# Minibinder design against a Sphingobacterium ECF sigma factor

The chemical problem at this site was to cover a largely hydrophobic, helical surface while accommodating the charged side chains at its edges. The target was an RNA polymerase sigma-70 factor of the ECF subfamily from Sphingobacterium, possibly a single domain of it, and the binder was a 64-residue minibinder. All structures and outcomes here were computed, and no affinity was measured.

Target sequence: MDYNYFEDFKAGNQRVLEFCIQQNRSSLLFFAYKFIRDETVCEEIVADSFFKLWQHRARMTDLSHIQYFLFKTTKNACLNHIEKEKSSPFVYHGLEGIDQQDDRNIQFDMIYAEFIQLLCAELDKLPTQQAQIFRLSYLEGYSTEEICTLLNTTANNVFYAKSKVLSHLRQRFGRNDMLLALFLAPYLFQHL

Starting binder: SEKKKALMQATIFGIFDIFRAKGTGDPEKIRETLEELAEKLKDYTDDPEVLQKIMDFLEWVANR

Structure prediction before any mutation:
Amino acid sequence: MDYNYFEDFKAGNQRVLEFCIQQNRSSLLFFAYKFIRDETVCEEIVADSFFKLWQHRARMTDLSHIQYFLFKTTKNACLNHIEKEKSSPFVYHGLEGIDQQDDRNIQFDMIYAEFIQLLCAELDKLPTQQAQIFRLSYLEGYSTEEICTLLNTTANNVFYAKSKVLSHLRQRFGRNDMLLALFLAPYLFQHL
Amino acid sequence: SEKKKALMQATIFGIFDIFRAKGTGDPEKIRETLEELAEKLKDYTDDPEVLQKIMDFLEWVANR
Repeated sequence: MDYNYFEDFKAGNQRVLEFCIQQNRSSLLFFAYKFIRDETVCEEIVADSFFKLWQHRARMTDLSHIQYFLFKTTKNACLNHIEKEKSSPFVYHGLEGIDQQDDRNIQFDMIYAEFIQLLCAELDKLPTQQAQIFRLSYLEGYSTEEICTLLNTTANNVFYAKSKVLSHLRQRFGRNDMLLALFLAPYLFQHL
Repeated sequence: SEKKKALMQATIFGIFDIFRAKGTGDPEKIRETLEELAEKLKDYTDDPEVLQKIMDFLEWVANR
């Protein structure tokens, strides 16, 4: 699949595009949501990013270039949306305007998004309410009171669920120092 | 807040920088990286307690 996947994509194979969407859509949505807390807007931006990828498919050089393009295009669209909210005119930047520091930031954004996707996959293995409480608290930044209201539950249940999920994830990531560090970083900021 | 989000992102980039330095096998590179991160993170917060807590965390990462 690997070497033919890229060539099939450039040739316009629609099934390879569908696979690309399947593999990247969730991490791109999570990435966009960090900029824009409107799920509908994020879905539109991500869909447009895949449309732009399709239009530029002949210019892609490898699979890493495709992932970079998707994250870069999504980030630019999010920033442009924020600027429109401030009455600034929309300005299309294109790929030729990329500077070297922005490229390094995109690569780190990609790695972090892949980590978050792994984290979400682990949460899917846990009891639904516990996983939901953890997502709201540690990934989306809701307070205990907000979570209690949203899920019609108690503060004691929220604390208990967070403790259970944290223990599970620490055991799962604890053998990989980088994954453990990436997992613990948002926890640090919850207690600052 | 936007400052807190930017600070978290800079800290996550710092984790990658530390692991890159650890990969060299040179303890001096790790020390240099931590010093550079301490200076860089001052751009994201002027609260010395917040900066110290983040640097304590990054030092813990470096010693893993």

The starting binder met the target mainly through its first and third helices. Each candidate was made from, and compared with, the best design so far, called the template. Mutations always refer to the binder.

Candidate 1. Lys4Gln/Leu7Ala/Lys53Arg/Arg64Leu left the predicted hold on the target looser than the template's. Binder Lys4 and Leu7 had touched target Phe189, Lys4 also hydrogen-bonding to its backbone, while Lys53 had rested against target Leu192 and Arg64 had formed a salt bridge with target Asp177. The candidate could not be placed reliably. Alanine offers less surface and leucine cannot pair with a carboxylate, so either may have contributed.

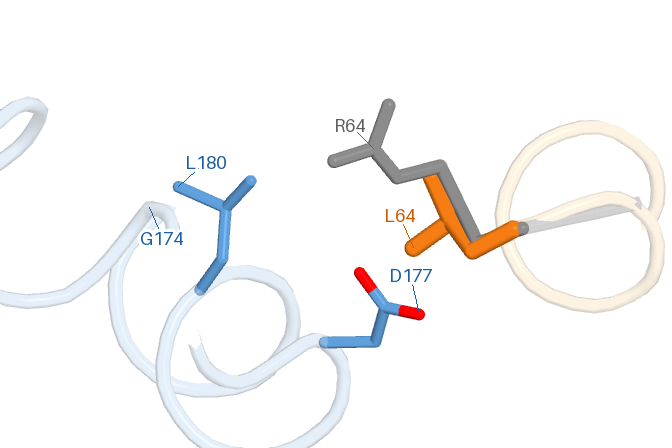
Arg64Leu overlaid on the template's pose near target Gly174, Asp177 and Leu180, with the old side chain gray, the new one orange and target residues blue. In every panel, a dashed line is a polar contact in that particular model; a bond that most other predictions lack is treated as absent in the text.

Candidate 2. Leu7Met/Phe19Asn made the binder bind worse in the model, with no dependable pose. Binder Leu7 had contacted target Phe189, and Phe19 had covered target Asp177 and Met178. Methionine remains hydrophobic, so the small, polar asparagine was the likelier cause. The template was kept.

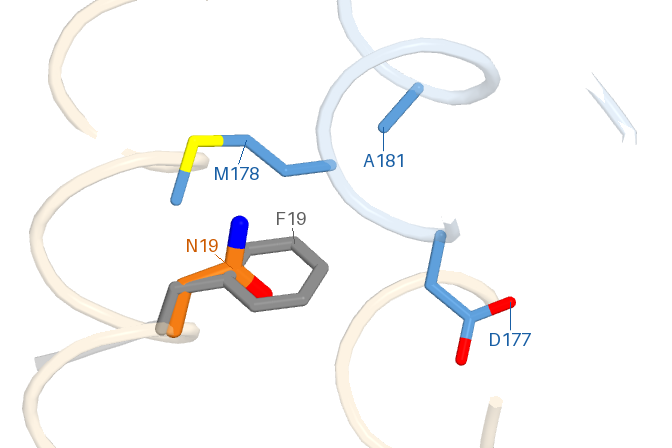
Phe19Asn overlaid on the template's pose, beside target Asp177, Met178 and Ala181.

Candidate 3. For the Lys4Glu/Phe57Ser variant, the interface was predicted to bind worse, and its geometry was uncertain. The binder's Phe57, on helix 3, had lain across target Ala181, Leu184, Ala185 and Leu188, a nonpolar patch that serine is probably too small to cover. Glutamate also lacks the lysine amine, the likely donor to the backbone of target Phe189.

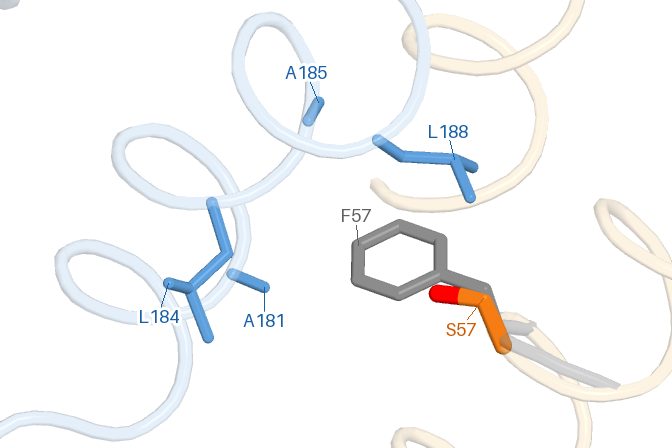
Phe57Ser overlaid on the template's pose, facing target Ala181, Leu184, Ala185 and Leu188.

Candidate 4. With Lys5Glu/Leu7Val, the modelled association seemed to deteriorate, and no clear binding mode emerged. Binder Lys5 had made no stable target contact, so the contacts said nothing about its charge reversal. Valine is shorter than leucine and less suited to a helix, and may have fallen short of target Phe189.

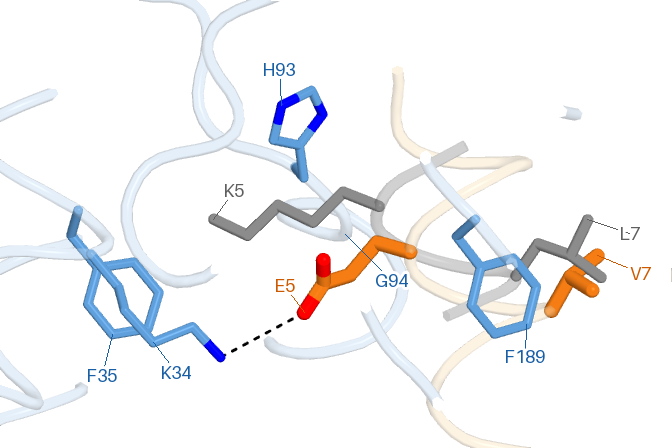
Lys5Glu/Leu7Val, shown with target Lys34, Phe35, His93, Gly94 and Phe189.

Candidate 5. Put simply, Phe19Val/Arg20Asp was predicted to make the binder stick less tightly. Binder Arg20 had lain against target Phe108, close to the like charge of target Arg104. Aspartate would remove that repulsion, but shortening both side chains may have cost more in coverage of target Phe108 and Met178. No trustworthy pose was available to check this.

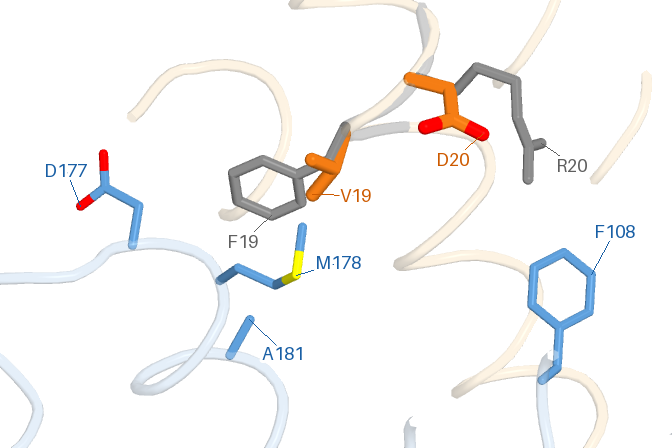
Phe19Val/Arg20Asp overlaid on the template's pose, near target Phe108, Asp177, Met178 and Ala181.

Candidate 6. Leu7Phe/Arg64Val loosened the computed hold relative to the template and left the binder's position unresolved. Valine could not reproduce the salt bridge from the binder's terminal arginine to target Asp177. The larger ring at binder position 7 may also have fitted poorly beside target Phe189.

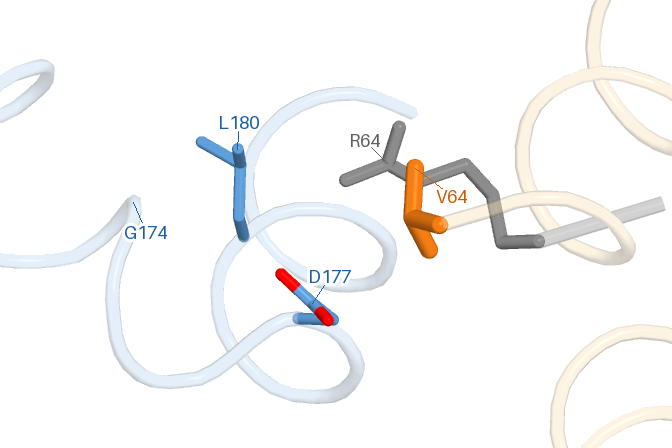
Arg64Val, shown with target Gly174, Asp177 and Leu180.

Candidate 7. Phe16Tyr/Phe57Pro made the binder a worse partner in the prediction, without a settled pose. Binder Phe16 had sat against target Phe108, Ile111 and Leu182, nonpolar surroundings for an added hydroxyl. Proline was the stronger suspect, since it removed the ring facing target Ala181 and Ala185 and, lacking a backbone NH, would tend to disrupt helix 3.

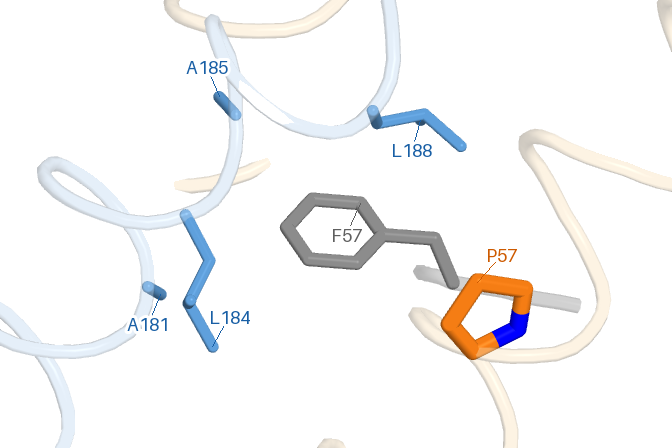
Phe57Pro overlaid on the template's pose, opposite target Ala181, Leu184, Ala185 and Leu188.

Candidate 8. For Lys4Leu/Ile54Phe, the computed interface bound worse and could not be located with confidence. Both original binder residues had touched target Phe189. Leucine has no side-chain hydrogen-bond donor, and phenylalanine may have crowded a spot already shared with binder Leu7, Met8 and Thr11.

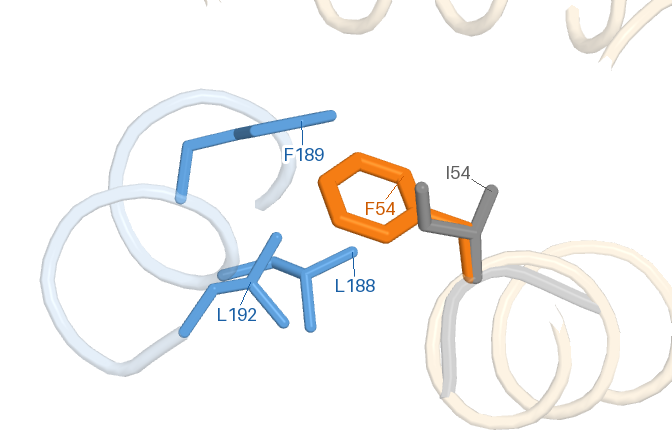
Ile54Phe overlaid on the template's pose, near target Leu188, Phe189 and Leu192.

Candidate 9. With Ile15Met/Arg20Ser, the predicted association appeared to weaken, and the new contacts could not be established. Binder Ile15 had fitted against target Ala181 and Leu182, where flexible methionine may have been less snug. Serine removed the positive charge near target Arg104, but presumably also the long side chain's contact with target Phe108.

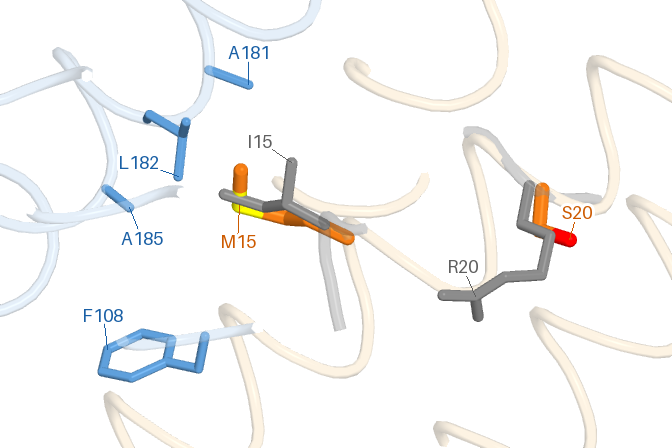
Ile15Met/Arg20Ser, shown with target Phe108, Ala181, Leu182 and Ala185.

Candidate 10. Met8Ile/Phe19Leu/Arg20Asp/Phe57Val made the binder stick less tightly in the model, with no reliable placement. Binder Met8 had contacted target Pro186 and Phe189, where a β-branched residue might fit differently. The other mutations all shrank interface side chains, suggesting that hydrophobic character at binder positions 19 and 57 could not make up for the overall loss of bulk.

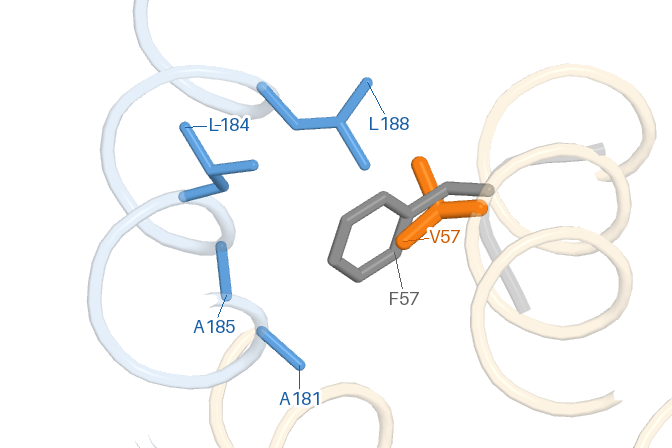
Phe57Val overlaid on the template's pose, facing target Ala181, Leu184, Ala185 and Leu188.

Candidate 11. Met8Glu/Trp60Phe left the expected hold looser and the pose undetermined, so the starting design remained the template. Glutamate brought a charge to the position facing nonpolar target Pro186 and Phe189, where shedding water would probably be costly. Phenylalanine also offered less surface than binder Trp60 had presented to target Leu180 and Leu184.

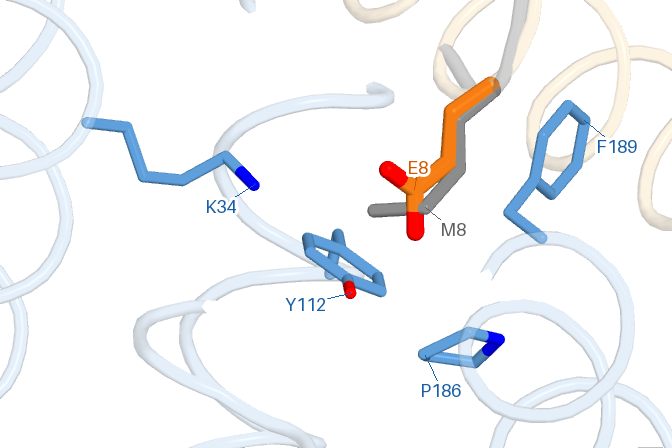
Met8Glu overlaid on the template's pose, with target Lys34, Tyr112, Pro186 and Phe189.

Candidate 12. Phe13Tyr/Phe16His made the binder bind better in the prediction, and this candidate became the template. Binder Phe13 had touched target Asn105 and Phe108, whereas Tyr13 retained only Phe108. His16 made no stable contact, giving up those of Phe16 with target Phe108, Ile111 and Leu182. These losses did not explain the improvement.

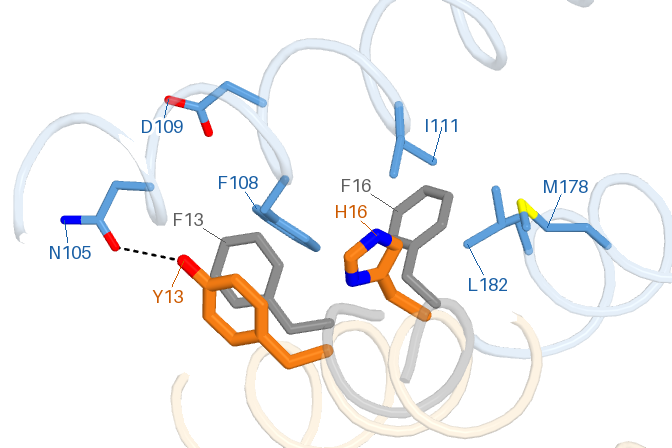
Phe13Tyr/Phe16His, shown with target Asn105, Phe108, Asp109, Ile111, Met178 and Leu182.

Candidate 13. For the His16Ile/Phe57Tyr variant, the interface was predicted to bind far better, and both mutations were carried forward. Binder Ile16 reached target Phe108 and Ile111, which histidine had not engaged. Tyr57 kept the ring against target Ala185 and Leu188, and a hydrogen bond to the backbone of Ala181 replaced the earlier packing there. Elsewhere, binder Asp17 gained contact with target Phe108, while Ile12 lost it and Trp60 lost target Leu180. Restored nonpolar contact and the new hydrogen bond were both plausible causes, but their effects were not separated.

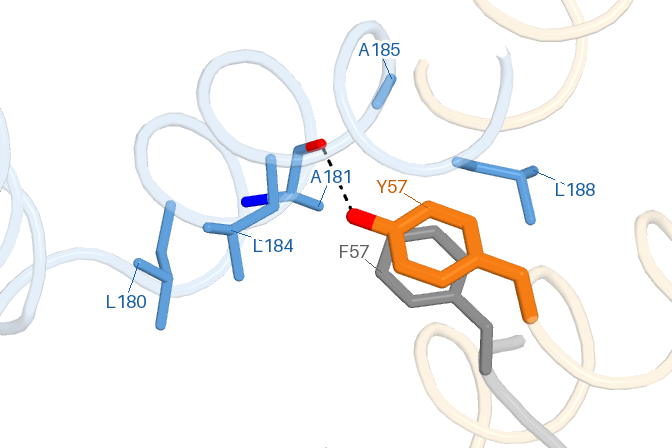
Phe57Tyr, shown with target Leu180, Ala181, Leu184, Ala185 and Leu188.

Candidate 14. With Met8Leu/Phe19Met/Lys53Arg/Leu58Phe, the modelled association seemed to improve, giving a new template. Binder Leu8 kept target Pro186 and Phe189 and added Ala185, while Met19 preserved the contacts with target Asp177 and Met178. Arg53 traded target Leu192 for Leu188, touching it and hydrogen-bonding to its backbone. Position 58 had no stable target contact before or after. Binder Tyr57 and Trp60 also regained packing against target Ala181 and Leu180, respectively. The gain may have come from a closer overall fit, and Lys53Arg's presence in candidate 1 showed that it was no guarantee of improvement.

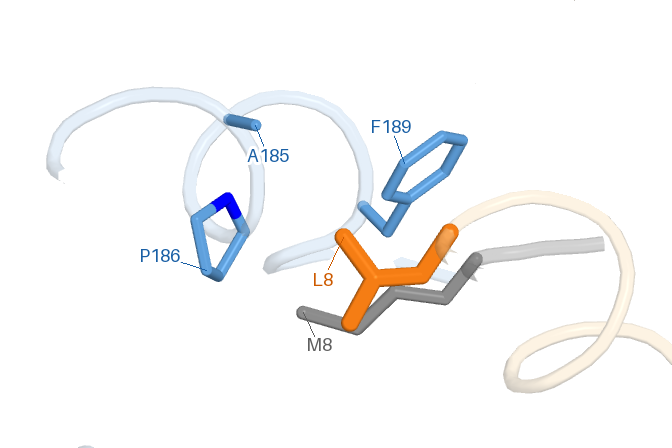
Met8Leu, shown with target Ala185, Pro186 and Phe189.

Candidate 15. Ile12Met/Ile15Lys/Tyr57Val/Arg64Asn was predicted to make the binder stick far less tightly, with no credible pose, and was not kept. Lysine put a charge where binder Ile15 had met target Ala181 and Leu182. Valine removed the ring and hydroxyl of Tyr57, and asparagine could not maintain the salt bridge to target Asp177. Methionine may also have altered binder position 12's fit against target Tyr112. Several of these costs probably added together.

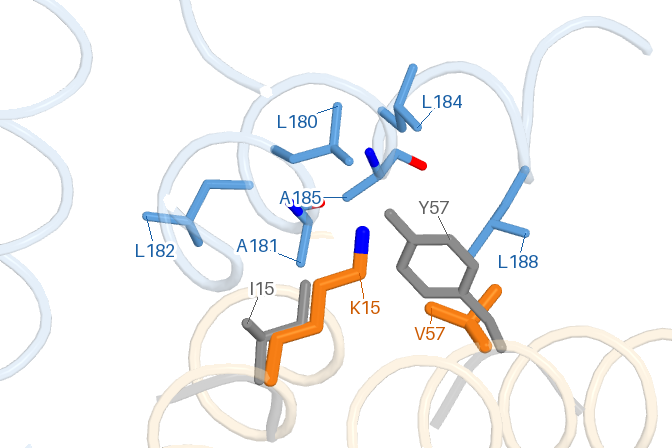
Tyr57Val/Ile15Lys overlaid on the template's pose, with target Leu180, Ala181, Leu182, Leu184, Ala185 and Leu188.

The best design overall was candidate 14, which was predicted to bind far better than the start and had a confidently modelled interface. It carried Met8Leu/Phe13Tyr/Phe16Ile/Phe19Met/Lys53Arg/Phe57Tyr/Leu58Phe.

Final binder: SEKKKALLQATIYGIIDIMRAKGTGDPEKIRETLEELAEKLKDYTDDPEVLQRIMDYFEWVANR

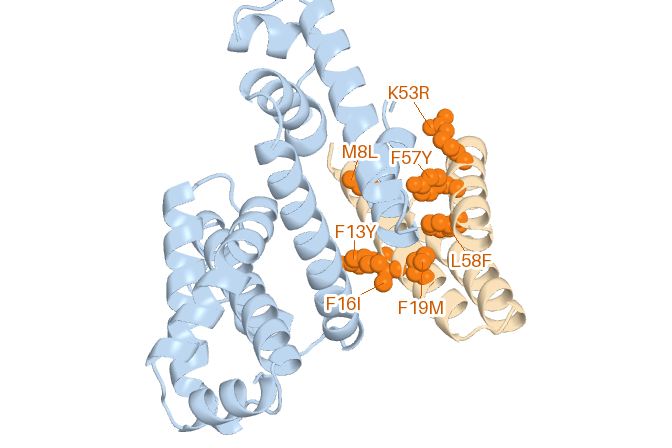
The whole final complex, with the target pale blue, the binder pale orange and side chains that differ from the start as orange spheres.

The predictions favored broad nonpolar coverage of the target from Met178 to Phe189, although every candidate combined mutations, so preferences at single positions remained inferences. Binder Leu7, Leu8, Thr11 and Ile54 surrounded target Phe189, with Ile15 against Ala181 and Leu182, Met19 against Met178, and Trp60 against Leu180. Binder position 57 favored an aromatic ring, with tyrosine adding a backbone hydrogen bond. On the target's other patch, binder Ile12 met Tyr112 and Ile16 met Phe108 and Ile111.

Around this core, the predictions favored polar groups with partners. In the final model, binder Tyr13 hydrogen-bonded to target Asp109 and Arg53 to the backbone of target Leu188. Binder Lys22 and Arg64 formed salt bridges with target Asp177, as did binder Asp17 with target Arg104. The changes to avoid, judging by the candidates predicted to bind worse, were small residues or proline at binder position 57, charges at 8 or 15, short side chains at 19 or 20, and loss of Arg64.